Scientist: Our target is the four helix bundle protein from Halobacteriovoraceae bacterium, and its sequence, possibly one domain of the full protein, is MSKKFRTLDLSIEQYQAIKKLKLKGEIRSQIERAALSVCLNLQEGNAKLTQKERRRFFNIAYASQCEVQLVLKLENIADLEELANSVGGHCYRLQHRTQGH
Scientist: The binder is a nanobody, numbered straight along its chain, and the starting sequence is EVQLVESGGGLVQPGGSLRLSCAASDYDFFPALAGWYRQAPGKGREFVAAIFSEDRTFYADSVKGRFTISRDNSKNTVYLQMNSLRAEDTAVYYCAAIKIEEGAYLYWGQGTQVTVSS

Predicted structure:
């Protein structure tokens, strides 16, 4: 009895792709942490019953996605740009759409 | 339009300190990501420090322990405190921010010169 959550599925795909990158040092640790945080906060927000709690977690997911995309742009990782933009657009709409539930 | 304005650069002796500021307009640093980057003459732009949501910070190895990034949300300003400055820290320092809407857009300030010289 699984629910389809396209944004979560895309964020998991992004996380898996990021783990395969050949980044080093603290920047690798930080982008991996940020990418996981997107997944976890999307899952948590989707599970909440109230609009206020849903918005709180979707805001965190959006901020984490900004961290991911900043690192991807600065490290010139173009291969993931289309996937990351898709996740980013969904997170942006979720953050703003929570006023429209 | 997002505008970032750096200040606080200058000429300083080795071992000295400077504090850089980055003020933003049309962009709320909270909860957004901000960072500092630098470019020495003839080199590419390199990462220095970033501050993430909930004030999580990270630093390039070359500045760790000497530089501190922080922000003041009431002033919509990000800071870089630079201590124990060395000649190799000489560069133009840039503030950067990212905004996601239908796509991701990276914004840079104009830069502020830091020169470490005897």
């Amino acid at each position: 009895m699984s629910k389809k959550f396209r944004t979560l599925d895309l964020s998991i795909e992004q996380y898996q792709a990021i783990k395969k990158l050949k980044l080093k040092g603290e920047i690798r640790s930080q982008i991996e942490r940020a990418a996981l945080s997107v997944c976890l906060n999307l899952q948590e927000g989707n599970a909440k019953l109230t609009q206020k709690e849903r918005r709180r977690f979707f805001n965190i997911a959006y901020a984490s996605q900004c961290e991911v995309q900043l690192v991807l742009k600065l490290e010139n990782i173009a291969d993931l740009e289309e996937l990351a933009n898709s996740v980013g657009g969904h997170c942006y709409r979720l953050q703003h759409r929570t006023q429209g539930h | 339009e997002v505008q970032l304005v750096e200040s606080g650069g200058g000429l300083v002796q080795p071992g000295g300190s400077l504090r850089l500021s980055c003020a933003a307009s049309d962009y709320d640093f909270f909860p957004a990501l901000a960072g500092w980057y630098r470019q020495a003459p003839g080199k590419g732009r390199e990462f220095v420090a970033a501050i993430f949501s909930e004030d999580r910070t990270f630093y390039a190895d070359s500045v760790k322990g000497r530089f501190t990034i922080s922000r003041d949300n009431s002033k919509n300003t990000v800071y870089l405190q630079m201590n124990s400055l060395r000649a190799e820290d000489t560069a133009v320092y840039y503030c950067a921010a990212i905004k996601i809407e239908e796509g991701a857009y990276l914004y840079w300030g104009q830069g502020t010169q830091v020169t470490v010289s005897s």
Scientist: Where does it sit?

Colleague: On a helical surface of the target. CDR2 lies near target Glu26, Gln30, Arg33 and Glu67. CDR1 and CDR3 cover Cys66, Gln69 and Leu70, and CDR3 also reaches Tyr62, Gly88, Tyr92 and Arg93. Keep in mind that the structures and the verdicts on binding both come out of computation; no experiment stands behind either.

Scientist: First round, all in CDR3. How would you describe the impact of Ile98Ala/Glu101Gly/Ala104Thr on binding?

Colleague: Negative, most likely, so the parent stays the starting design. There, Ile98 rests on target Cys66, Gln69 and Leu70, Glu101 lies against Tyr92, and Ala104 touches Gln69. With the edits, the model finds no placement it trusts. Two side chains are cut back, which probably costs contact surface, but the three edits can't be separated.

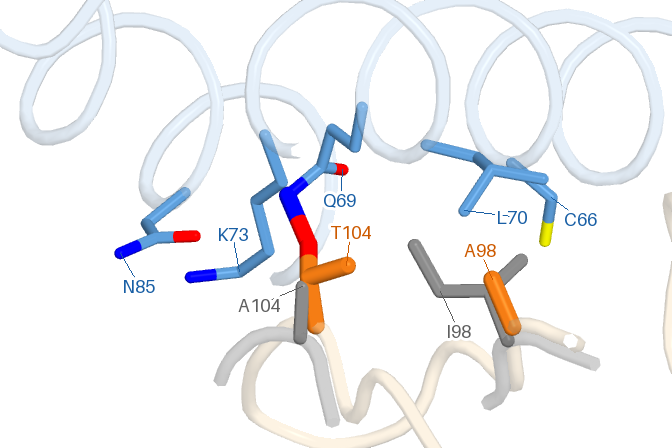
Close-up of Ile98Ala and Ala104Thr near target Cys66, Gln69, Leu70, Lys73 and Asn85, with the old side chain gray, the new one orange and the target's residues blue. Dashes in these pictures mark polar contacts in a single prediction; only those that persist from model to model count as bonds in the text.

Scientist: Is Pro31Leu/Ile100Ala likely to make the binder stickier toward the target?

Colleague: No, likely much less sticky, and the parent is unchanged. Pro31, in CDR1, only grazes target Ala63. Ile100, in CDR3, is a hub: its side chain nestles among Tyr62, Gln65, Cys66, Gln69 and Gly88, and its backbone hydrogen-bonds to Tyr62. The predicted pose becomes unreliable. Alanine offers far less greasy surface, which may be the main loss.

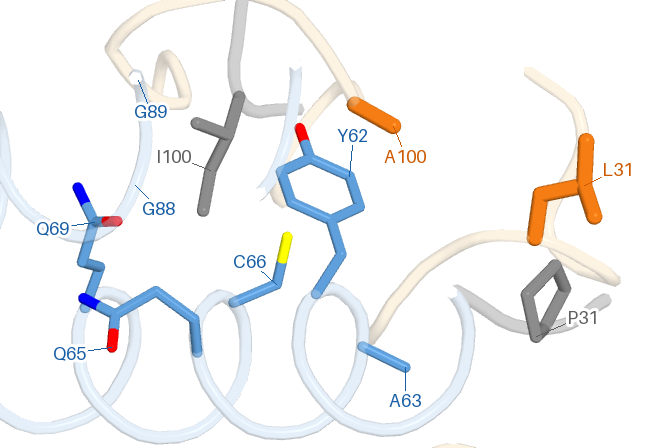
Close-up of Pro31Leu and Ile100Ala beside target Tyr62, Ala63, Gln65, Cys66 and Gln69.

Scientist: Now CDR2. Would you be able to tell me whether Phe52His/Arg56Ala/Phe58Ser damages the interface between this binder and the target?

Colleague: Yes, binding likely suffers, and the parent stays. Phe52 leans on target Glu67, Phe58 covers Glu26 and Gln30, and Arg56 forms a salt bridge with Glu67 while sitting close to the like-charged Arg33. Alanine can't keep that salt bridge, a plausible part of the loss. The edited loop has no dependable predicted position.

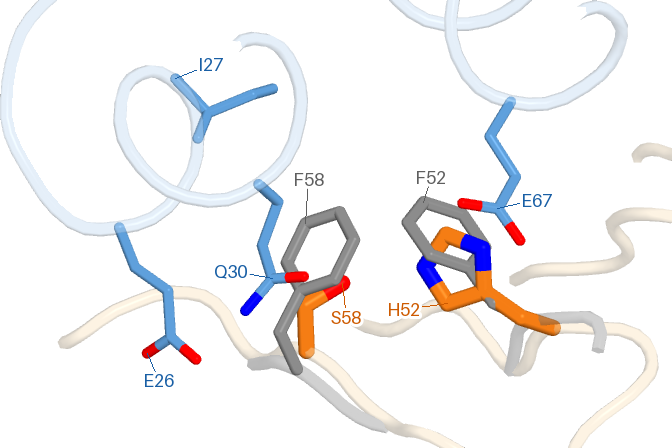
Close-up of Phe52His and Phe58Ser, laid onto the earlier design's pose, near target Glu26, Ile27, Gln30 and Glu67.

Scientist: If you tried Tyr59Phe/Ile100Leu/Glu102Asp in the binder, what outcome for binding would you anticipate?

Colleague: An improvement, by the predictions. All three edits carry forward into a new parent. Leu100 keeps every contact Ile100 had, including the backbone hydrogen bond to target Tyr62. Asp102 loses Glu102's salt bridge with Arg93, and Phe59 gives up only a marginal touch on Glu26. These contacts don't explain the gain, and nothing shows which edit brings it.

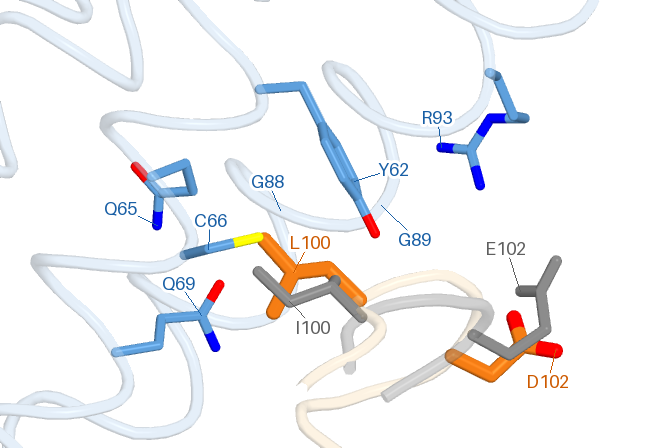
Close-up of Ile100Leu and Glu102Asp near target Tyr62, Gln65, Cys66, Gln69 and Arg93.

Scientist: On that parent, how would you describe the impact of Phe52His/Arg56Phe on binding?

Colleague: Strongly negative, most likely; the parent holds its place. Phe52 now covers target Gln30 as well as Glu67, and Arg56 lies along Arg33. After the edits the model can't place the binder with any assurance. Histidine is smaller and more polar than phenylalanine, so it probably covers this patch less well, though Arg56Phe may share the blame.

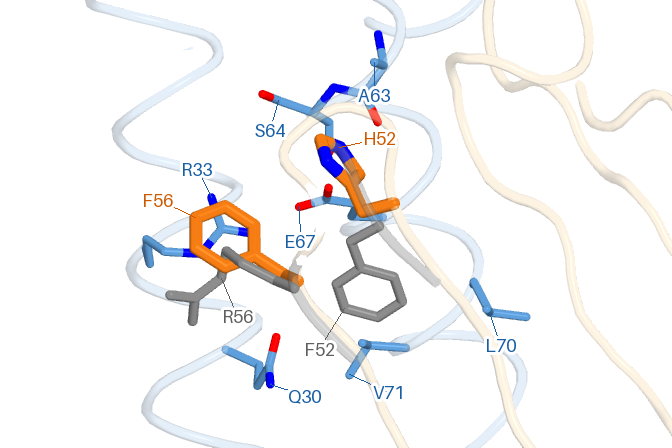
Close-up of Phe52His and Arg56Phe, laid onto the earlier design's pose, near target Gln30, Arg33, Glu67 and Leu70.

Scientist: Is Arg56Lys/Ile98Met/Leu100Tyr likely to make the binder stickier toward the target?

Colleague: No, likely far less sticky, so the parent remains. Arg56 lies along target Arg33, Ile98 sits on Cys66, Gln69 and Leu70, and Leu100 fills its spot between Tyr62 and Gly88. None of this survives as a trustworthy pose. Tyrosine is much bulkier than leucine and may not fit at 100, but the round doesn't isolate it.

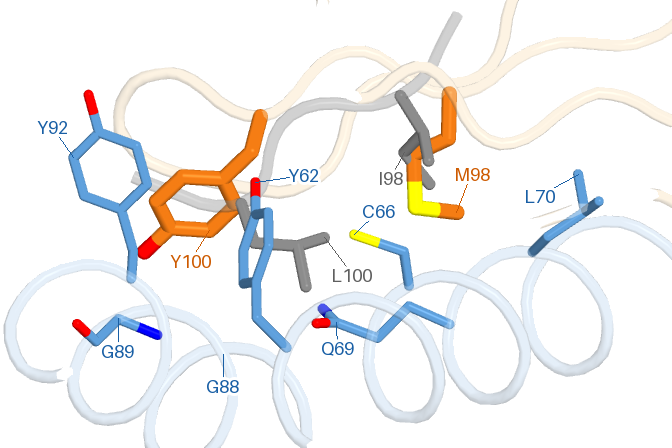
Close-up of Ile98Met and Leu100Tyr near target Tyr62, Cys66, Gln69, Leu70 and Tyr92.

Scientist: Would you be able to tell me whether Phe58Leu/Leu100Val/Ala104Tyr damages the interface?

Colleague: Yes, binding likely suffers badly, and the parent stays. Phe58 touches target Glu26 and Ile27. Ala104 rests on Gln69, and its backbone hydrogen-bonds to Lys73. The prediction loses its footing with all three edits in place. A large tyrosine replacing tiny Ala104 could well crowd the target, but either of the others might contribute.

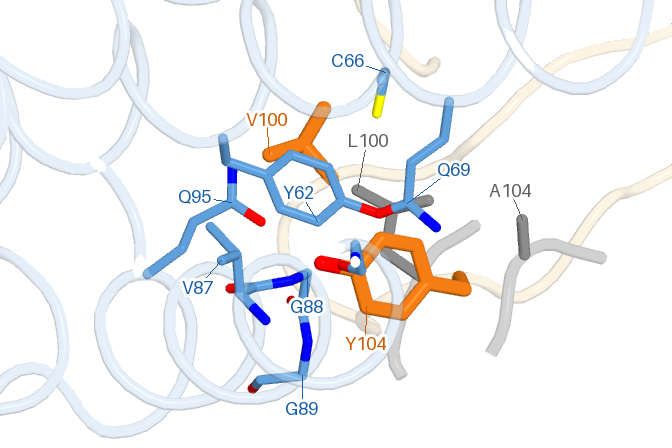
Close-up of Leu100Val and Ala104Tyr, laid onto the earlier design's pose, near target Tyr62, Cys66, Gln69 and Gly88.

Scientist: If you tried Ser53Leu/Ile98Met/Gly103Arg, what outcome for binding would you anticipate?

Colleague: A steep decline, going by the predictions, with no change of parent. Ser53, in CDR2, hydrogen-bonds to target Glu67 through both backbone and side chain. Gly103, in CDR3, just brushes Asn85. No firm pose emerges for the edited binder. Leucine's side chain can't form Ser53's hydrogen bond, one likely cost among three edits.

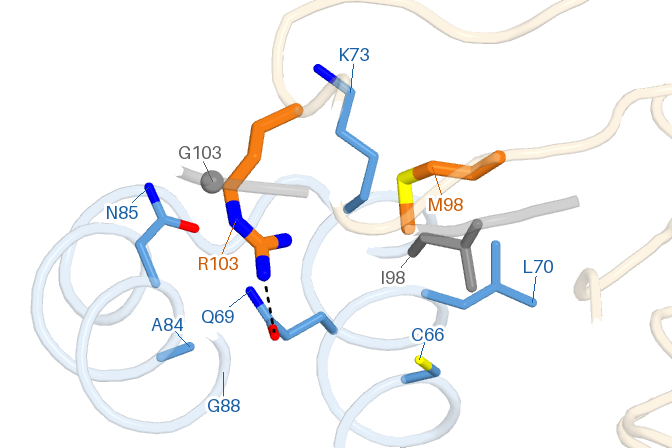
Close-up of Ile98Met and Gly103Arg near target Cys66, Gln69, Leu70 and Asn85.

Scientist: How would you describe the impact of Phe52Ile/Leu100Glu/Ala104Pro on binding?

Colleague: Heavily negative, most likely, so the parent stands. The edits touch three contact points: Phe52 on target Gln30 and Glu67, Leu100 in its spot around Cys66, and Ala104 by Gln69 and Lys73. The model no longer commits to an arrangement. Glutamate puts a charge where a greasy side chain was buried against the target, probably a poor trade, though not one tested alone.

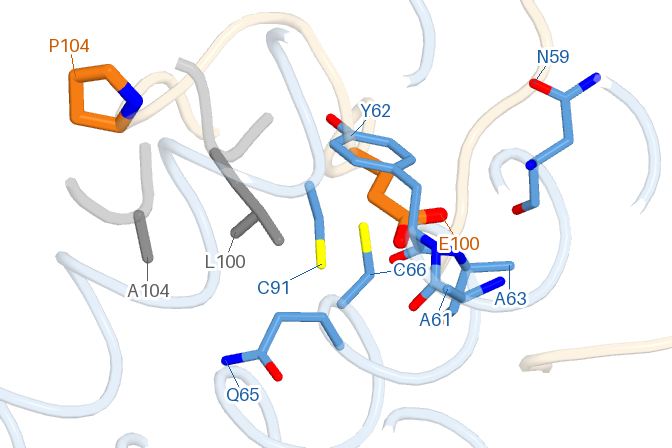
Close-up of Leu100Glu and Ala104Pro, laid onto the earlier design's pose, near target Asn59, Tyr62, Gln65 and Cys66.

Scientist: Is Arg56Phe/Leu100Tyr likely to make the binder stickier toward the target?

Colleague: No, likely much less sticky; the parent is kept. Arg56 gives up its place along target Arg33, and Leu100 its place among Tyr62, Gln65, Cys66, Gln69 and Gly88. The predicted complex is again too uncertain to read. Tyrosine's extra bulk at 100 remains a reasonable suspect, but Arg56Phe is present too.

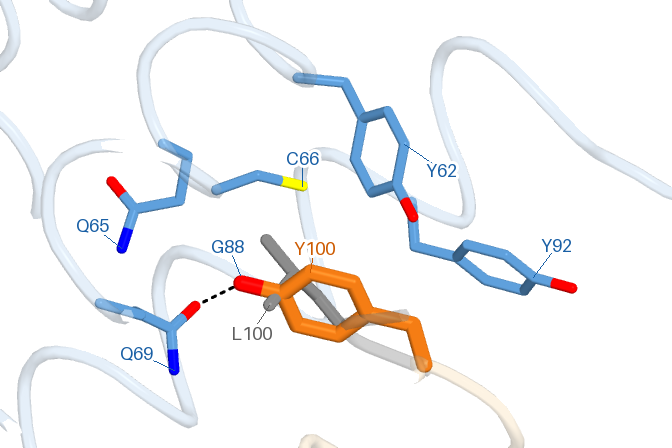
Close-up of Leu100Tyr near target Tyr62, Gln65, Cys66, Gln69 and Tyr92.

Scientist: Would you be able to tell me whether Glu54Trp/Leu100Asn/Glu101Leu damages the interface?

Colleague: Yes, binding likely suffers greatly, and the parent is untouched. Glu54, in CDR2, has no lasting contact to lose. Glu101 both hydrogen-bonds to and lies against target Tyr92, while Leu100 is the CDR3 hub. No credible pose comes back. Asparagine is polar where leucine is greasy, which probably weakens that hub, though the edits come as a set.

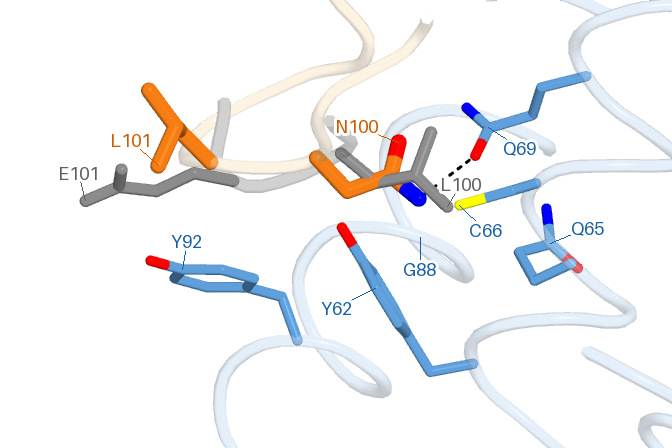
Close-up of Leu100Asn and Glu101Leu near target Tyr62, Gln65, Cys66, Gln69 and Tyr92.

Scientist: If you tried Leu33Met/Arg56Lys/Leu100Gly, what outcome for binding would you anticipate?

Colleague: A large decline, on the predictions, and the same parent. Leu33, in CDR1, sits on target Cys66 and Leu70; Arg56 and Leu100 are as before. The model can't settle the edited binder. Glycine has no side chain to fill the space leucine occupied, so Leu100Gly is a likely contributor, not a proven one.

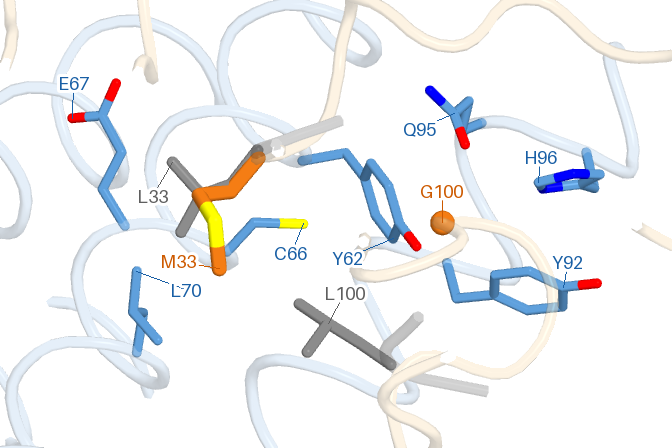
Close-up of Leu33Met and Leu100Gly, laid onto the earlier design's pose, near target Tyr62, Cys66, Glu67 and Leu70.

Scientist: How would you describe the impact of Phe52Thr/Leu100Val on binding?

Colleague: Very negative, most likely. The parent survives. Phe52 covers target Gln30 and Glu67, and Leu100 holds the Tyr62 to Gly88 patch. With both replaced, the predicted placement can't be relied on. Each new side chain is smaller, so lost contact surface is the simplest guess, without saying which edit matters more.

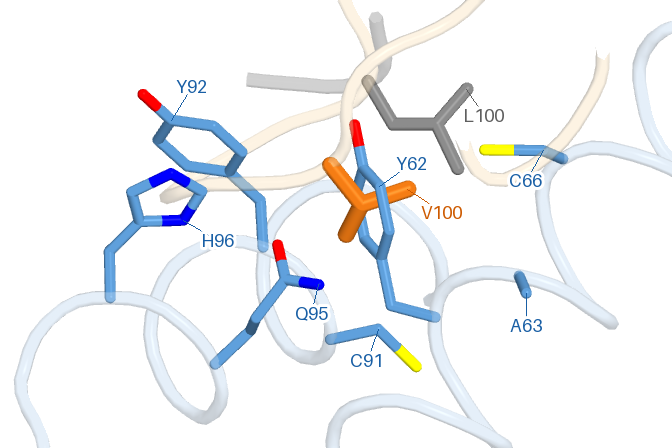
Close-up of Leu100Val, laid onto the earlier design's pose, near target Tyr62, Ala63, Cys66 and Tyr92.

Scientist: Is Leu33Ala/Phe58Leu likely to make the binder stickier toward the target?

Colleague: Yes, likely far stickier. Both edits carry forward into a new parent. Ala33 keeps target Cys66 but drops Leu70; Leu58 keeps Ile27 but drops Glu26. Elsewhere, Phe52 gains Cys66 and Ile98 lets go of Gln69. The contact changes alone don't account for so large a gain. Perhaps the smaller side chains let the loops settle better, but the two edits aren't separated.

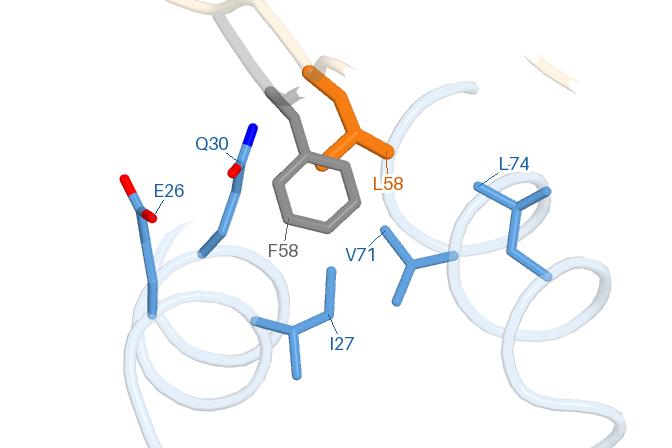
Close-up of Phe58Leu near target Glu26, Ile27, Gln30, Val71 and Leu74.

Scientist: On this parent, would you be able to tell me whether Leu58Tyr/Ala104Thr damages the interface?

Colleague: Yes, binding likely suffers badly, so the parent stays. Tyr58 touches target Glu26 as well as Ile27, and Thr104 hydrogen-bonds to Gln69 and Asn85. But Ala104's packing on Gln69 and Lys73 goes, as does its backbone hydrogen bond to Lys73. The whole pose shifts: Phe52 trades Cys66 for Val71, and Pro31 and Lys99 lose Asn59 and Tyr92. Added bulk at both positions may drive the shift.

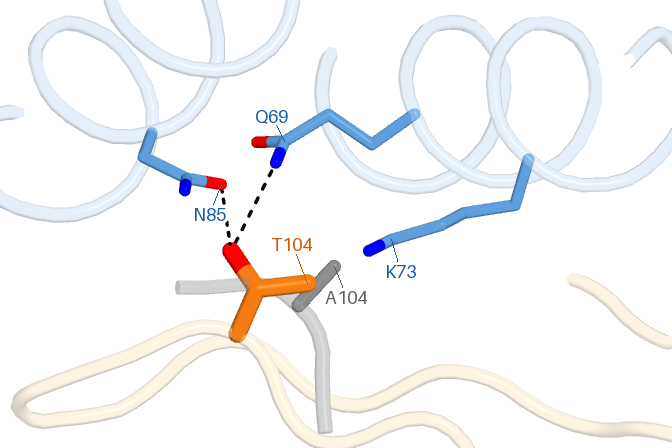
Close-up of Ala104Thr near target Gln69, Lys73 and Asn85.

Scientist: If you tried Thr57Tyr/Leu100Ala/Leu106Glu, what outcome for binding would you anticipate?

Colleague: A sharp decline, as predicted, and no new parent. Ala100 keeps its backbone hydrogen bond to target Tyr62 and still touches that residue, but loses Gln65, Cys66, Gln69, Gly88 and a backbone link to Gly89. Residue 57 loses its backbone hydrogen bond to Gln30, and position 106 has no steady contact either way. The pose moves, freeing Tyr92 from Lys99 and Glu101. Alanine's small size fits the lost packing, though the edits act together.

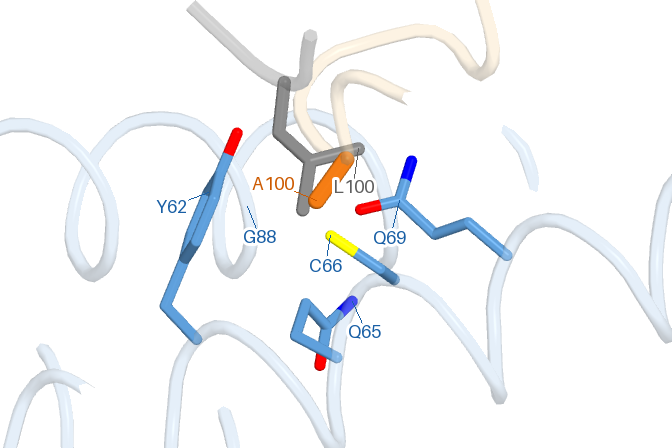
Close-up of Leu100Ala near target Tyr62, Gln65, Cys66, Gln69 and Gly88.

Scientist: How would you describe the impact of Ile98Tyr/Leu100Ala/Asp102Glu on binding?

Colleague: Severely negative, most likely, leaving the parent as it was. Ile98 rests on target Cys66, Leu100 is the hub, and Asp102 has no steady contact. This time no reliable pose remains to compare. Leu100Ala again removes greasy surface, a probable cost, but this round can't clear the other two.

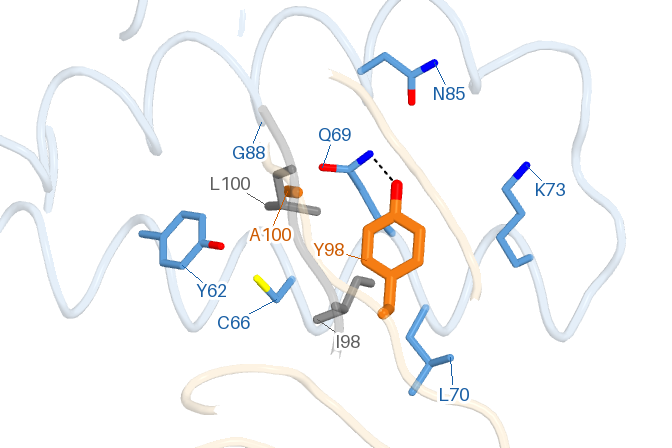
Close-up of Ile98Tyr and Leu100Ala near target Tyr62, Cys66, Gln69, Leu70 and Gly88.

Scientist: Is Thr57Tyr/Ile98Tyr likely to make the binder stickier toward the target?

Colleague: No, likely about the same, so the parent isn't replaced. Tyr57 keeps the backbone hydrogen bond to target Gln30. Tyr98 swaps Cys66 for Leu70, and framework Phe47 gains Leu70, while Ala104 loses its packing on Gln69 and Lys73. Gains and losses seem roughly to cancel.

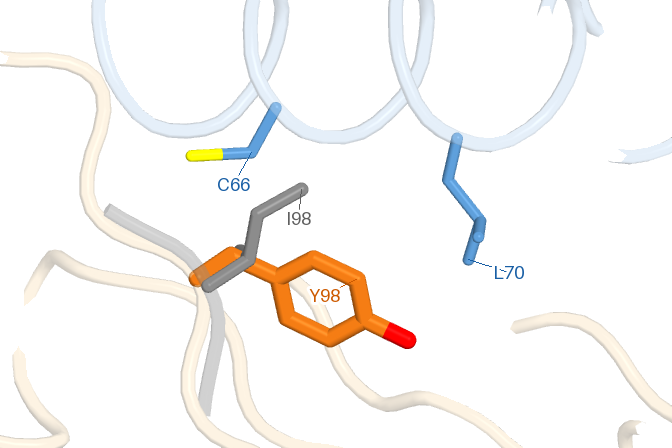
Close-up of Ile98Tyr near target Cys66 and Leu70.

Scientist: So which design ends up on top?

Colleague: The parent with Leu33Ala/Phe58Leu/Tyr59Phe/Ile100Leu/Glu102Asp relative to the start. It is predicted to bind far better than the start, with moderate confidence in its interface. Its sequence is EVQLVESGGGLVQPGGSLRLSCAASDYDFFPAAAGWYRQAPGKGREFVAAIFSEDRTLFADSVKGRFTISRDNSKNTVYLQMNSLRAEDTAVYYCAAIKLEDGAYLYWGQGTQVTVSS

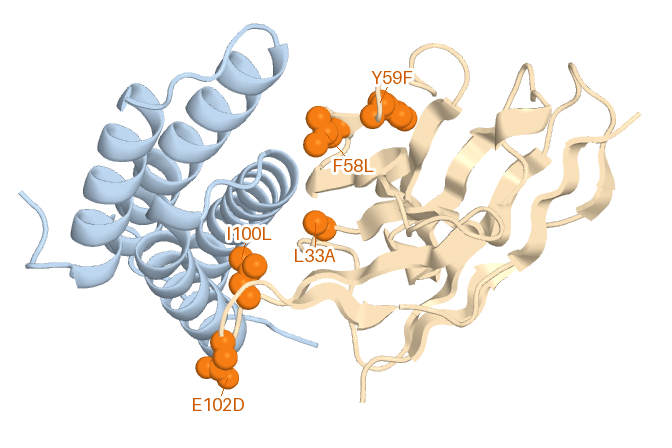
The whole final complex, target pale blue and binder pale orange, with the side chains that differ from the start as orange spheres.

Scientist: What does this target want from a binder?

Colleague: The predictions favor a medium-sized greasy side chain at 100, set among target Tyr62, Gln65, Cys66, Gln69 and Gly88. Leucine serves best and isoleucine works; alanine, valine, glycine, tyrosine, asparagine and glutamate appear only in losing rounds, always with other edits. Position 104 seems to want to stay alanine by Gln69 and Lys73, since threonine, tyrosine and proline all come with losses.

In CDR2, keep Phe52 broad and aromatic over Cys66, Glu67 and Leu70; histidine, isoleucine and threonine fare poorly in combination. Keep Arg56, which in the final model pairs with Glu67 despite nearby Arg33, and Ser53, which can bond to Glu67. Alanine at 33 and leucine at 58 look favorable together, yet Phe58Leu also sits in a losing set, so context matters.

Glu101 is worth keeping against Tyr92. Positions 57 and 98 tolerate tyrosine together, so there is room there. Above all, avoid shrinking, charging or overfilling position 100, and avoid bulk at 104. Those are the predictions' leanings, and only an experiment can say whether any of these designs binds.